The target is a bacterial HTH tetR-type domain-containing protein.

Target sequence: MEIQLHIKMNEKLFLRNPEQSELGRKIIFHSIQLIHKNGFEDFTFKKLAKEMGSTEAGIYRYFENKHKLLIYLTAWYWSWLEYQLNFHTHNIDDPTVKLKRVIKLLASTVEDDVRTDHIDENTLHQVIITEGSKTYLTRNVSEDNKDQLFKPYKDLCAIIGNMIVECNPNYKYPKSLASTIIEMAHFQNFFMHNLPSLTDFGVHKDELEIISFLEDLVFSVLIKA

Starting minibinder: MTKKERRKARINAFFDEVTALIEAAKQADEDGEEPEAVALILNTDDDDEEPDRILIVRPRRKR

Co-folded model of the target and the binder:
Amino acid sequence: MEIQLHIKMNEKLFLRNPEQSELGRKIIFHSIQLIHKNGFEDFTFKKLAKEMGSTEAGIYRYFENKHKLLIYLTAWYWSWLEYQLNFHTHNIDDPTVKLKRVIKLLASTVEDDVRTDHIDENTLHQVIITEGSKTYLTRNVSEDNKDQLFKPYKDLCAIIGNMIVECNPNYKYPKSLASTIIEMAHFQNFFMHNLPSLTDFGVHKDELEIISFLEDLVFSVLIKA
Amino acid sequence: MTKKERRKARINAFFDEVTALIEAAKQADEDGEEPEAVALILNTDDDDEEPDRILIVRPRRKR
Repeated sequence: MEIQLHIKMNEKLFLRNPEQSELGRKIIFHSIQLIHKNGFEDFTFKKLAKEMGSTEAGIYRYFENKHKLLIYLTAWYWSWLEYQLNFHTHNIDDPTVKLKRVIKLLASTVEDDVRTDHIDENTLHQVIITEGSKTYLTRNVSEDNKDQLFKPYKDLCAIIGNMIVECNPNYKYPKSLASTIIEMAHFQNFFMHNLPSLTDFGVHKDELEIISFLEDLVFSVLIKA
Repeated sequence: MTKKERRKARINAFFDEVTALIEAAKQADEDGEEPEAVALILNTDDDDEEPDRILIVRPRRKR
């Protein structure tokens, strides 16, 4: 049995759809691996072409620059995570139970019945933890936002924000809390492994402790409101 | 129904079908049978003719 998921991506992220060709899929696969290995700053299309046995010109037919490629990877990841959140919560009516499930999904390694052959979701997850913020922490974020390049992230935050409103309609900060949950799930994971003095979880490196912390944070503030 | 409510209903219906399809495919696997090839599509926006999610379940091929 083989289950494959195809996600429609914003066409302004690429010049030619990378999912529709073998070369395009190789660009995505090897970009994830190389960015994970070397970091985004040291990543270049020249190095990517060499890694793939291809040409820079071939890569530029798909992506205008490496910044657009990184946004593509993060947008795909947010869209994939939206799929996962919907799949795991659609049959749950209790908003408190839904929100606990979401916290677990954001803070844990995701096991996946559904595949996308050219994307290693676990490796991409690591890239998002370390490099994802570089997509919007730029001088040009307003121009990228006008092209709706961050819509998948905004949609994910909106889903979580709606669950927060369902838990407490009087809570004043549902959008801010939603994005805080996403970012802190990733930053606590990063701190746990890389800057352990910034977290309580550096000794055991246990994702369950991050889940407990986020539940304590989120539901403590929702009860007070 | 509002546009937001119709969108939510389509999303919920899609994932109900995904759940049923995965369960049927796992049952066929346990029975030693190949699952039928099936595609599920989701158009989140009423006005879009192109789906924004396509889930494909098919028999694994070795050749």

All structures and binding changes here are computed predictions, not lab measurements.

## Mutant 1: Leu55 and Arg58

Swapping Leu55 to Gln and Arg58 to Lys, on the binder's second strand, reduces predicted binding. Leu55 sits against the target's Ile3, Leu5 and Val114, and Arg58 forms a salt bridge with target Glu2. The mutant cannot be placed reliably. A polar amide probably suits that greasy patch poorly, but neither swap is tested alone.

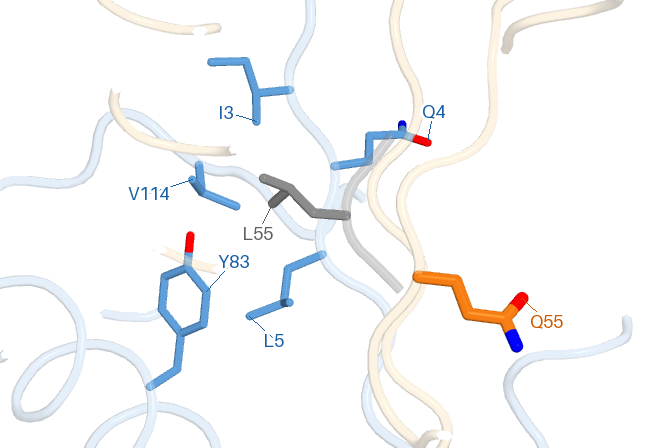
Leu55 to Gln, laid onto the earlier pose near target Ile3, Leu5 and Val114, with the old side chain gray, the new orange and target residues blue. Only one of the repeated predictions is pictured each time, with dashes for its possible hydrogen bonds; the text follows the consensus of the predictions, so the two can differ.

## Mutant 2: Phe15 and Ile54

Phe15 to Tyr in the first helix, with Ile54 to Thr in the strand, is predicted to boost binding, making this the incumbent, or best design so far. Tyr15 keeps the ring's contacts with target Tyr83, Asn86, Phe87 and His90, and Thr54 keeps the backbone hydrogen bond to target His6. Gains appear nearby, including a salt bridge from binder Arg53 to target Glu82. Either swap could be responsible.

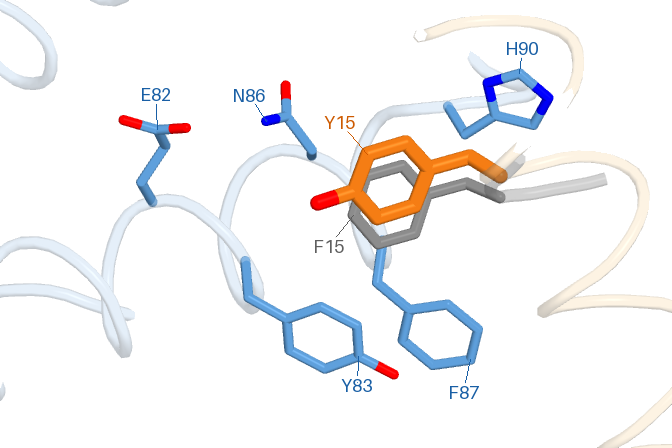
Phe15 to Tyr among target Tyr83, Asn86, Phe87 and His90.

## Mutant 3: Pro59

Pro59 to Ile, further along the strand, is computed to be unfavorable. Proline grazes target Glu2, and isoleucine only skims Met1 through Ile3. The binder shifts and its Asp16 loses a hydrogen bond to target His90, a rearrangement that new contacts elsewhere apparently fail to repay.

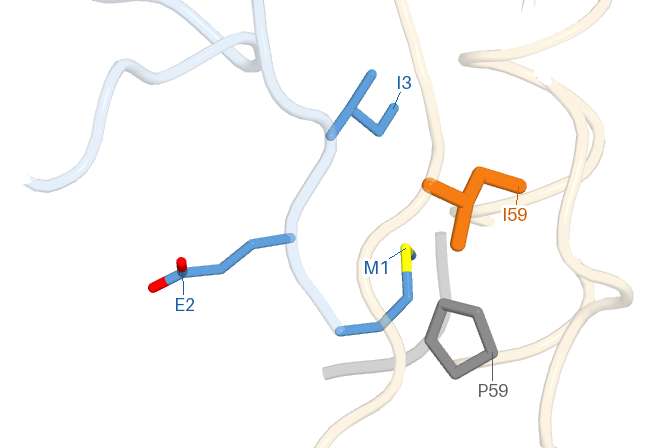
Pro59 to Ile near target Met1, Glu2 and Ile3, with the old binder laid onto the new pose.

## Mutant 4: Ile56 and Val57

With the strand swaps Ile56 to Met and Val57 to Ile, predicted binding is reduced. Their respective contacts with target Gln4 and Ile3 survive, but binder Leu55 loses target Tyr83 and binder Arg60 loses target Met1. Even conservative swaps may disturb how their neighbors sit.

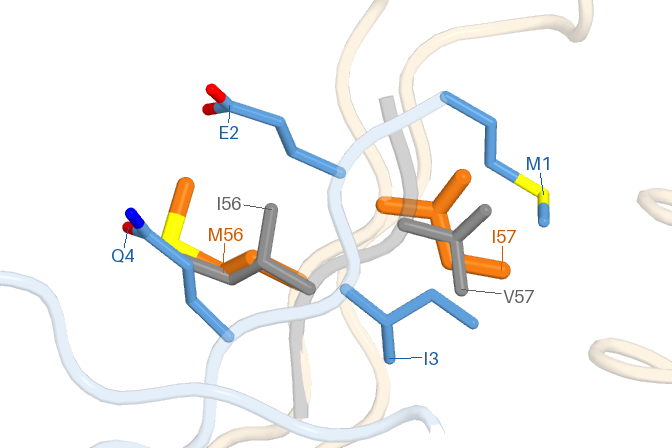
Ile56 to Met and Val57 to Ile beside target Ile3 and Gln4.

## Mutant 5: Leu55

Swapping Leu55 to Phe greatly improves predicted binding and gives a new incumbent. Leucine touches the target's Ile3, Leu5, Tyr83 and Val114, whereas phenylalanine lies between Leu5 and Ile7 of the target strand and Ser79, Glu82 and Tyr83 of a target helix.

The strand pairing slides by two residues, so binder Thr54 now bonds to target Lys8 and binder Ile56 to target His6. The binder's Leu21 and Ala25 also reach target Ile3. The larger, flat ring plausibly anchors this arrangement by filling the space between strand and helix.

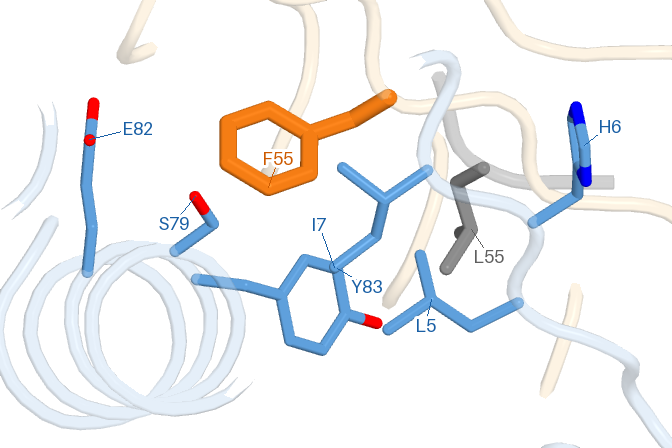
Leu55 to Phe among target Leu5, Ile7, Ser79 and Tyr83, with the old binder laid onto the new pose.

## Mutant 6: Asp52

Asp52 to Asn, in the loop before the strand, is predicted to diminish binding. Aspartate hydrogen-bonds to target Asn10 and rests against Lys151, while asparagine loses those bonds and merely brushes Lys151 and Asp155. The two are similar in shape, so the negative charge probably helps position the loop.

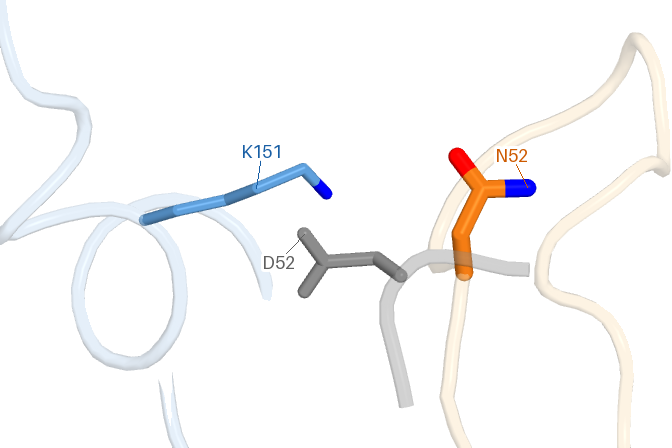
Asp52 to Asn near target Lys151, with the old binder laid onto the new pose.

## Mutant 7: Arg58 and Pro59

Arg58 to Val with Pro59 to Arg leaves predicted binding essentially unchanged, and the incumbent stays. Val58 keeps the strand's backbone bond to target Gln4, which needs no particular side chain, and position 59 trades target Met1 for Ile3. Binder Arg60 loses salt bridges to target Glu2 and Asp117 without evident net cost.

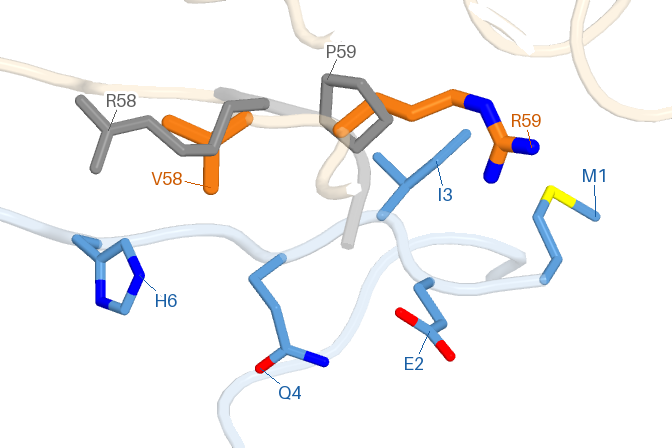
Arg58 to Val and Pro59 to Arg alongside target Met1, Ile3 and Gln4.

## Mutant 8: Val18 and Thr54

Val18 to Asp in the helix, plus Thr54 to Lys in the strand, is predicted to be very damaging. Val18 touches target Phe87, and Thr54 pairs with the backbone of target Lys8. No dependable complex emerges. A carboxylate against a nonpolar ring, or one lysine beside another, could be to blame.

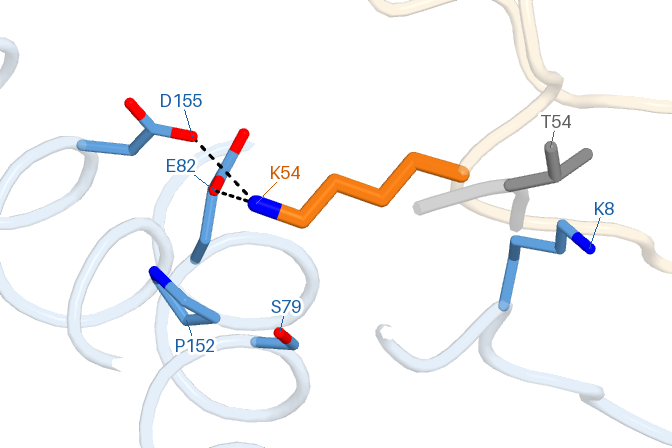
Thr54 to Lys, shown with target Lys8, Glu82 and Asp155.

## Mutant 9: Asp45

The loop swap Asp45 to Gln reduces predicted binding. Aspartate forms a salt bridge with target Lys151, despite lying near the like-charged Asp155, while glutamine finds no lasting partner. Binder Asp52 also loses its backbone bond to target Asn10, suggesting that the bridge steadies the wider loop.

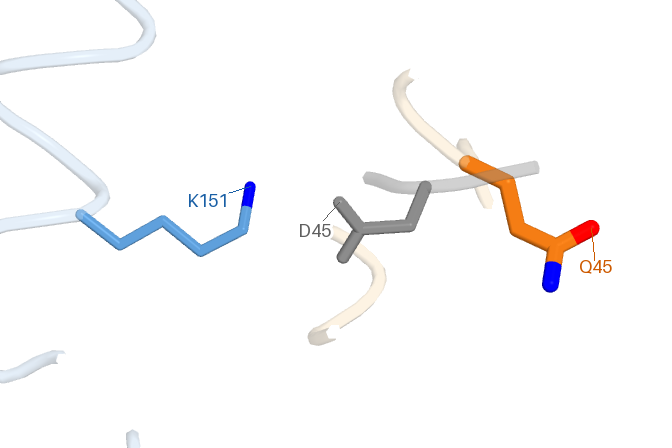
Asp45 to Gln near target Lys151.

## Mutant 10: Asn12 and Tyr15

In the helix, Asn12 to Ser with Tyr15 to Arg is computed to be highly unfavorable. The mutant's placement is uncertain. Asn12 has only a glancing contact with target His90, whereas Tyr15 lies against Tyr83, Asn86, Phe87 and His90, so losing the ring is the likelier, though unproven, cause.

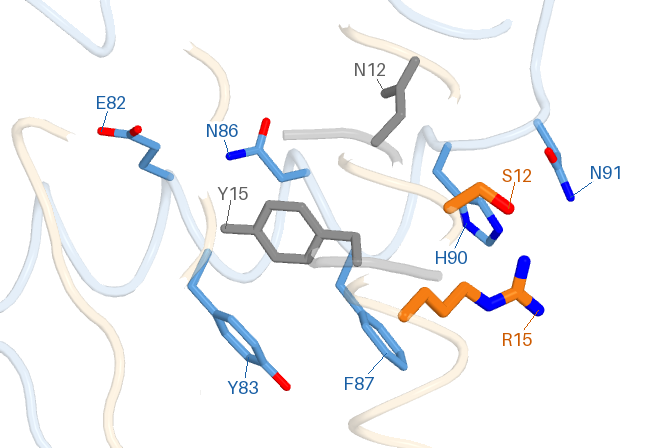
Tyr15 to Arg and Asn12 to Ser near target Tyr83, Phe87 and His90.

## Mutant 11: Ile11

Changing Ile11 to Lys in the same helix sharply reduces predicted binding. Isoleucine only just reaches target Asn86, and lysine makes no stable contact. Distant contacts slip, including binder Ala25 with target Ile3, but the local ones do not explain so large a drop.

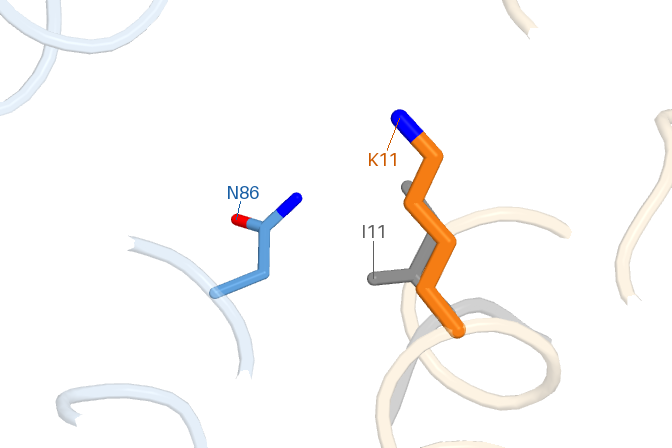
Ile11 to Lys near target Asn86.

## Mutant 12: Asp29 and Arg53

Asp29 to Leu in the helix and Arg53 to Trp in the loop are together predicted to diminish binding severely. Asp29 hydrogen-bonds to the backbone of target Met1. Arg53 bridges to the target's Glu82 and Asp155, bonds to Ser79, and lies along Ile7, Met9 and Pro152. Neither replacement offers the same polar chemistry, though without a trustworthy modelled complex the cause remains an inference.

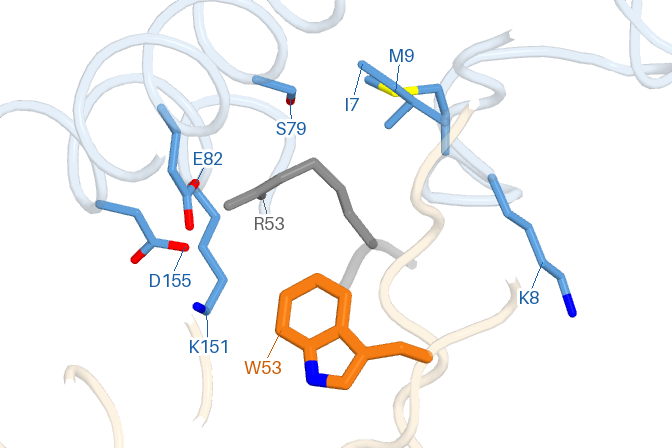
Arg53 to Trp, laid onto the earlier pose near target Ser79, Glu82 and Asp155.

## Mutant 13: Tyr15 and Ile22

The helix swaps Tyr15 to Glu and Ile22 to His greatly reduce predicted binding. Tyr15 covers the target's aromatic patch, and Ile22 meets target Phe87, Asp113 and Val114. The mutant has no convincing placement, probably because this largely nonpolar face becomes too polar.

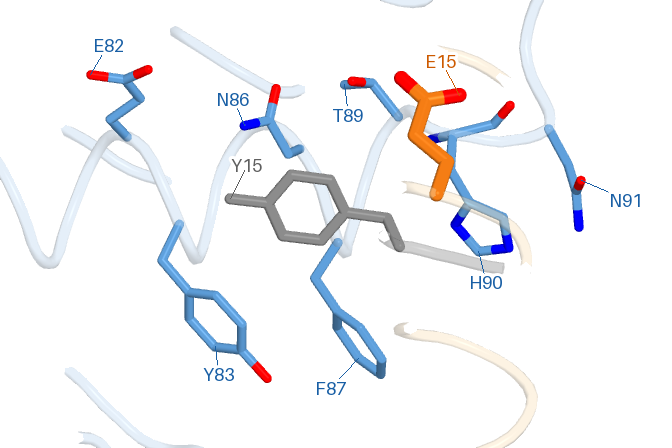
Tyr15 to Glu among target Tyr83, Asn86, Phe87 and His90.

## Mutant 14: Lys26 and Asp29

Lys26 to Leu with Asp29 to Glu, late in the helix, is computed to be strongly unfavorable. Glu29 preserves the bond to target Met1, but Leu26 gives up a salt bridge with target Asp113 and leans on Met1. The binder moves, and its Leu21 and Ala25 leave target Ile3. The lost bridge may matter most, although the swaps are not separated.

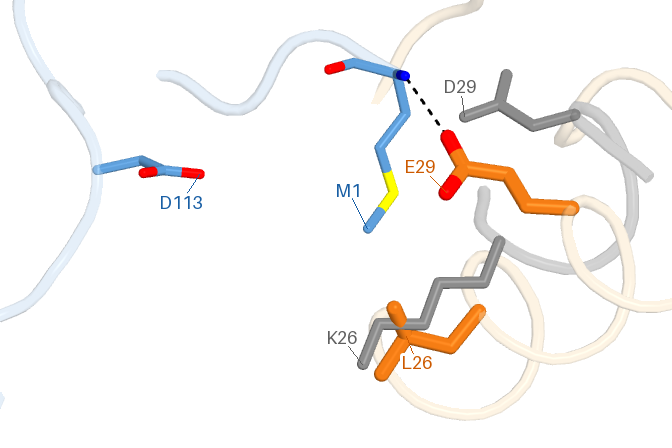
Lys26 to Leu and Asp29 to Glu with target Met1 and Asp113.

## Mutant 15: Lys62

Lys62 to Phe, in the binder's tail, is predicted to be tolerated, with no gain, and is not kept. Contact with target Glu2 fades, and binder Pro59 moves from target Met1 to Ile3. This peripheral side chain seems to contribute little.

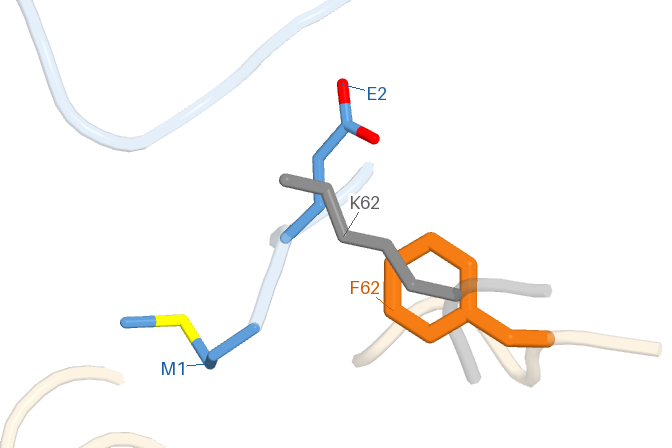
Lys62 to Phe near target Met1 and Glu2.

## Mutant 16: Arg53

On its own, Arg53 to Gln is predicted to be highly damaging. The shorter, neutral side chain loses the bridges to target Glu82 and Asp155 and scarcely reaches Ser79. Neighboring binder Asp52 also lets go of target Asn10, so arginine appears to organize this loop.

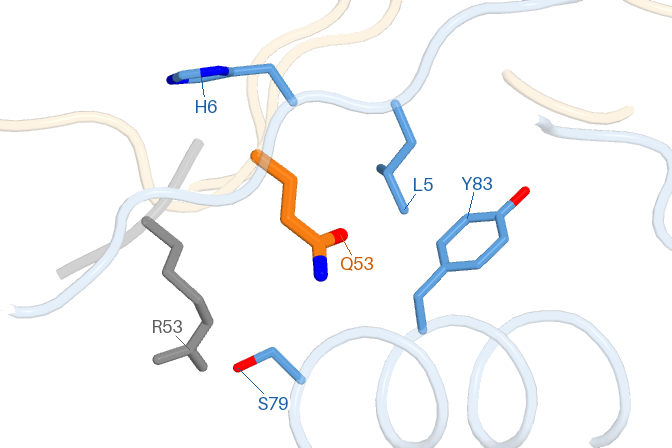
Arg53 to Gln near target Ser79 and Tyr83, with the old binder laid onto the new pose.

## Mutant 17: Phe55

With Phe55 to Tyr in the strand, predicted binding is greatly reduced. The ring keeps most of its neighbors and adds hydrogen bonds to target Glu82 and the Ser79 backbone. However, binder Asp52, Arg53 and Ile56 lose contacts with target Asn10, Met9 and His6, respectively. Accommodating the hydroxyl may cost more than its bonds return.

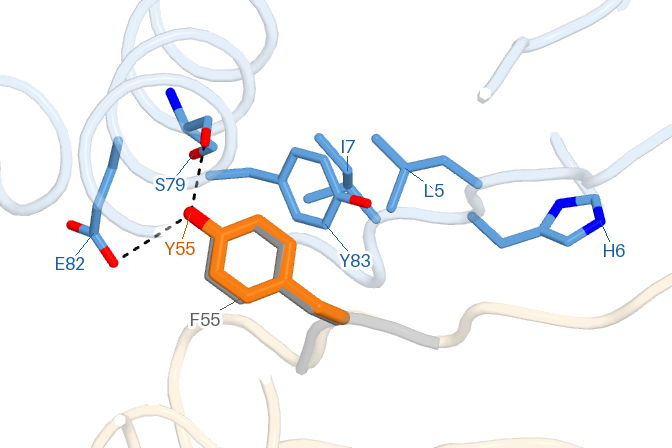
Phe55 to Tyr among target Leu5, Ile7, Ser79 and Glu82.

## Mutant 18: Asp45 and Arg53

The loop swaps Asp45 to Glu and Arg53 to Lys are predicted to diminish binding. Both keep their salt bridges, but Lys53 lacks arginine's hydrogen bond to target Ser79 and its contacts with Ile7, Met9 and Pro152, and it sits near the positive Lys151. Charge alone seems insufficient, though Glu45 may share the blame.

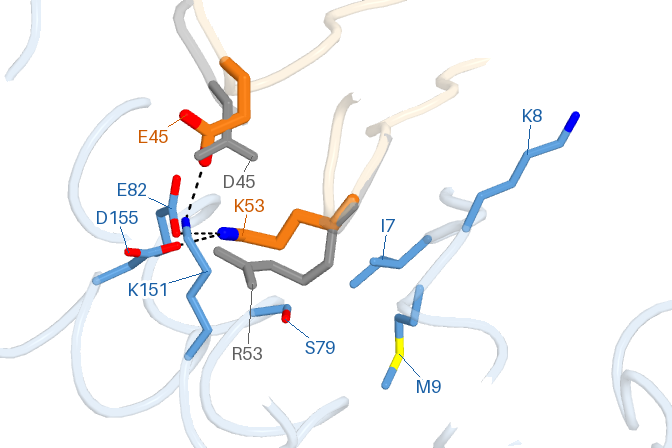
Arg53 to Lys and Asp45 to Glu with target Glu82, Lys151 and Asp155.

## The resulting design

The best design is mutant 5, which carries Phe15 to Tyr, Ile54 to Thr and Leu55 to Phe. Its complex is confidently modelled, and predicted binding is greatly improved over the start.

Final sequence: MTKKERRKARINAFYDEVTALIEAAKQADEDGEEPEAVALILNTDDDDEEPDRTFIVRPRRKR

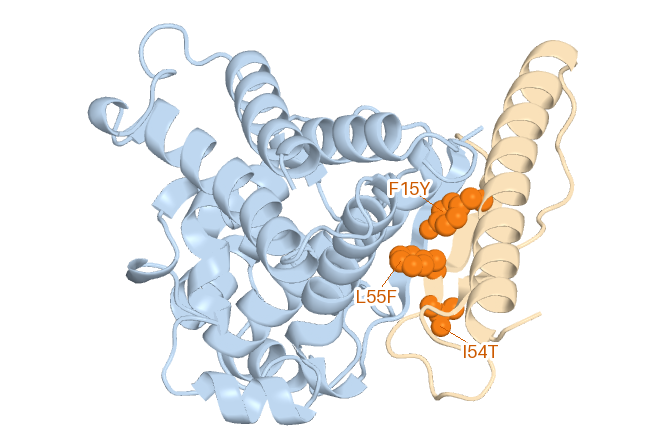
The final complex, with the target pale blue, the binder pale orange and the changed side chains as orange spheres.

The predictions favor a binder strand that pairs through residues 54, 56, 58 and 60 with the target's N-terminal strand. Position 55 does best with phenylalanine, ahead of both the smaller leucine and the hydroxyl-bearing tyrosine. In the preceding loop, they favor arginine at 53, for its reach and its bridges to target Glu82 and Asp155, and aspartates at 45 and 52 near target Lys151.

On the binder helix, the preferred pattern is an aromatic ring at 15, nonpolar side chains at 18 and 22 against target Phe87, and Lys26 facing target Asp113, though this evidence comes from paired swaps. Positions 58 and 62 look permissive. The changes to avoid, by these predictions, are adding charge at 11, 15 or 18, neutralizing the loop's charged anchors, and gaining a hydrogen bond at the expense of the surrounding fit.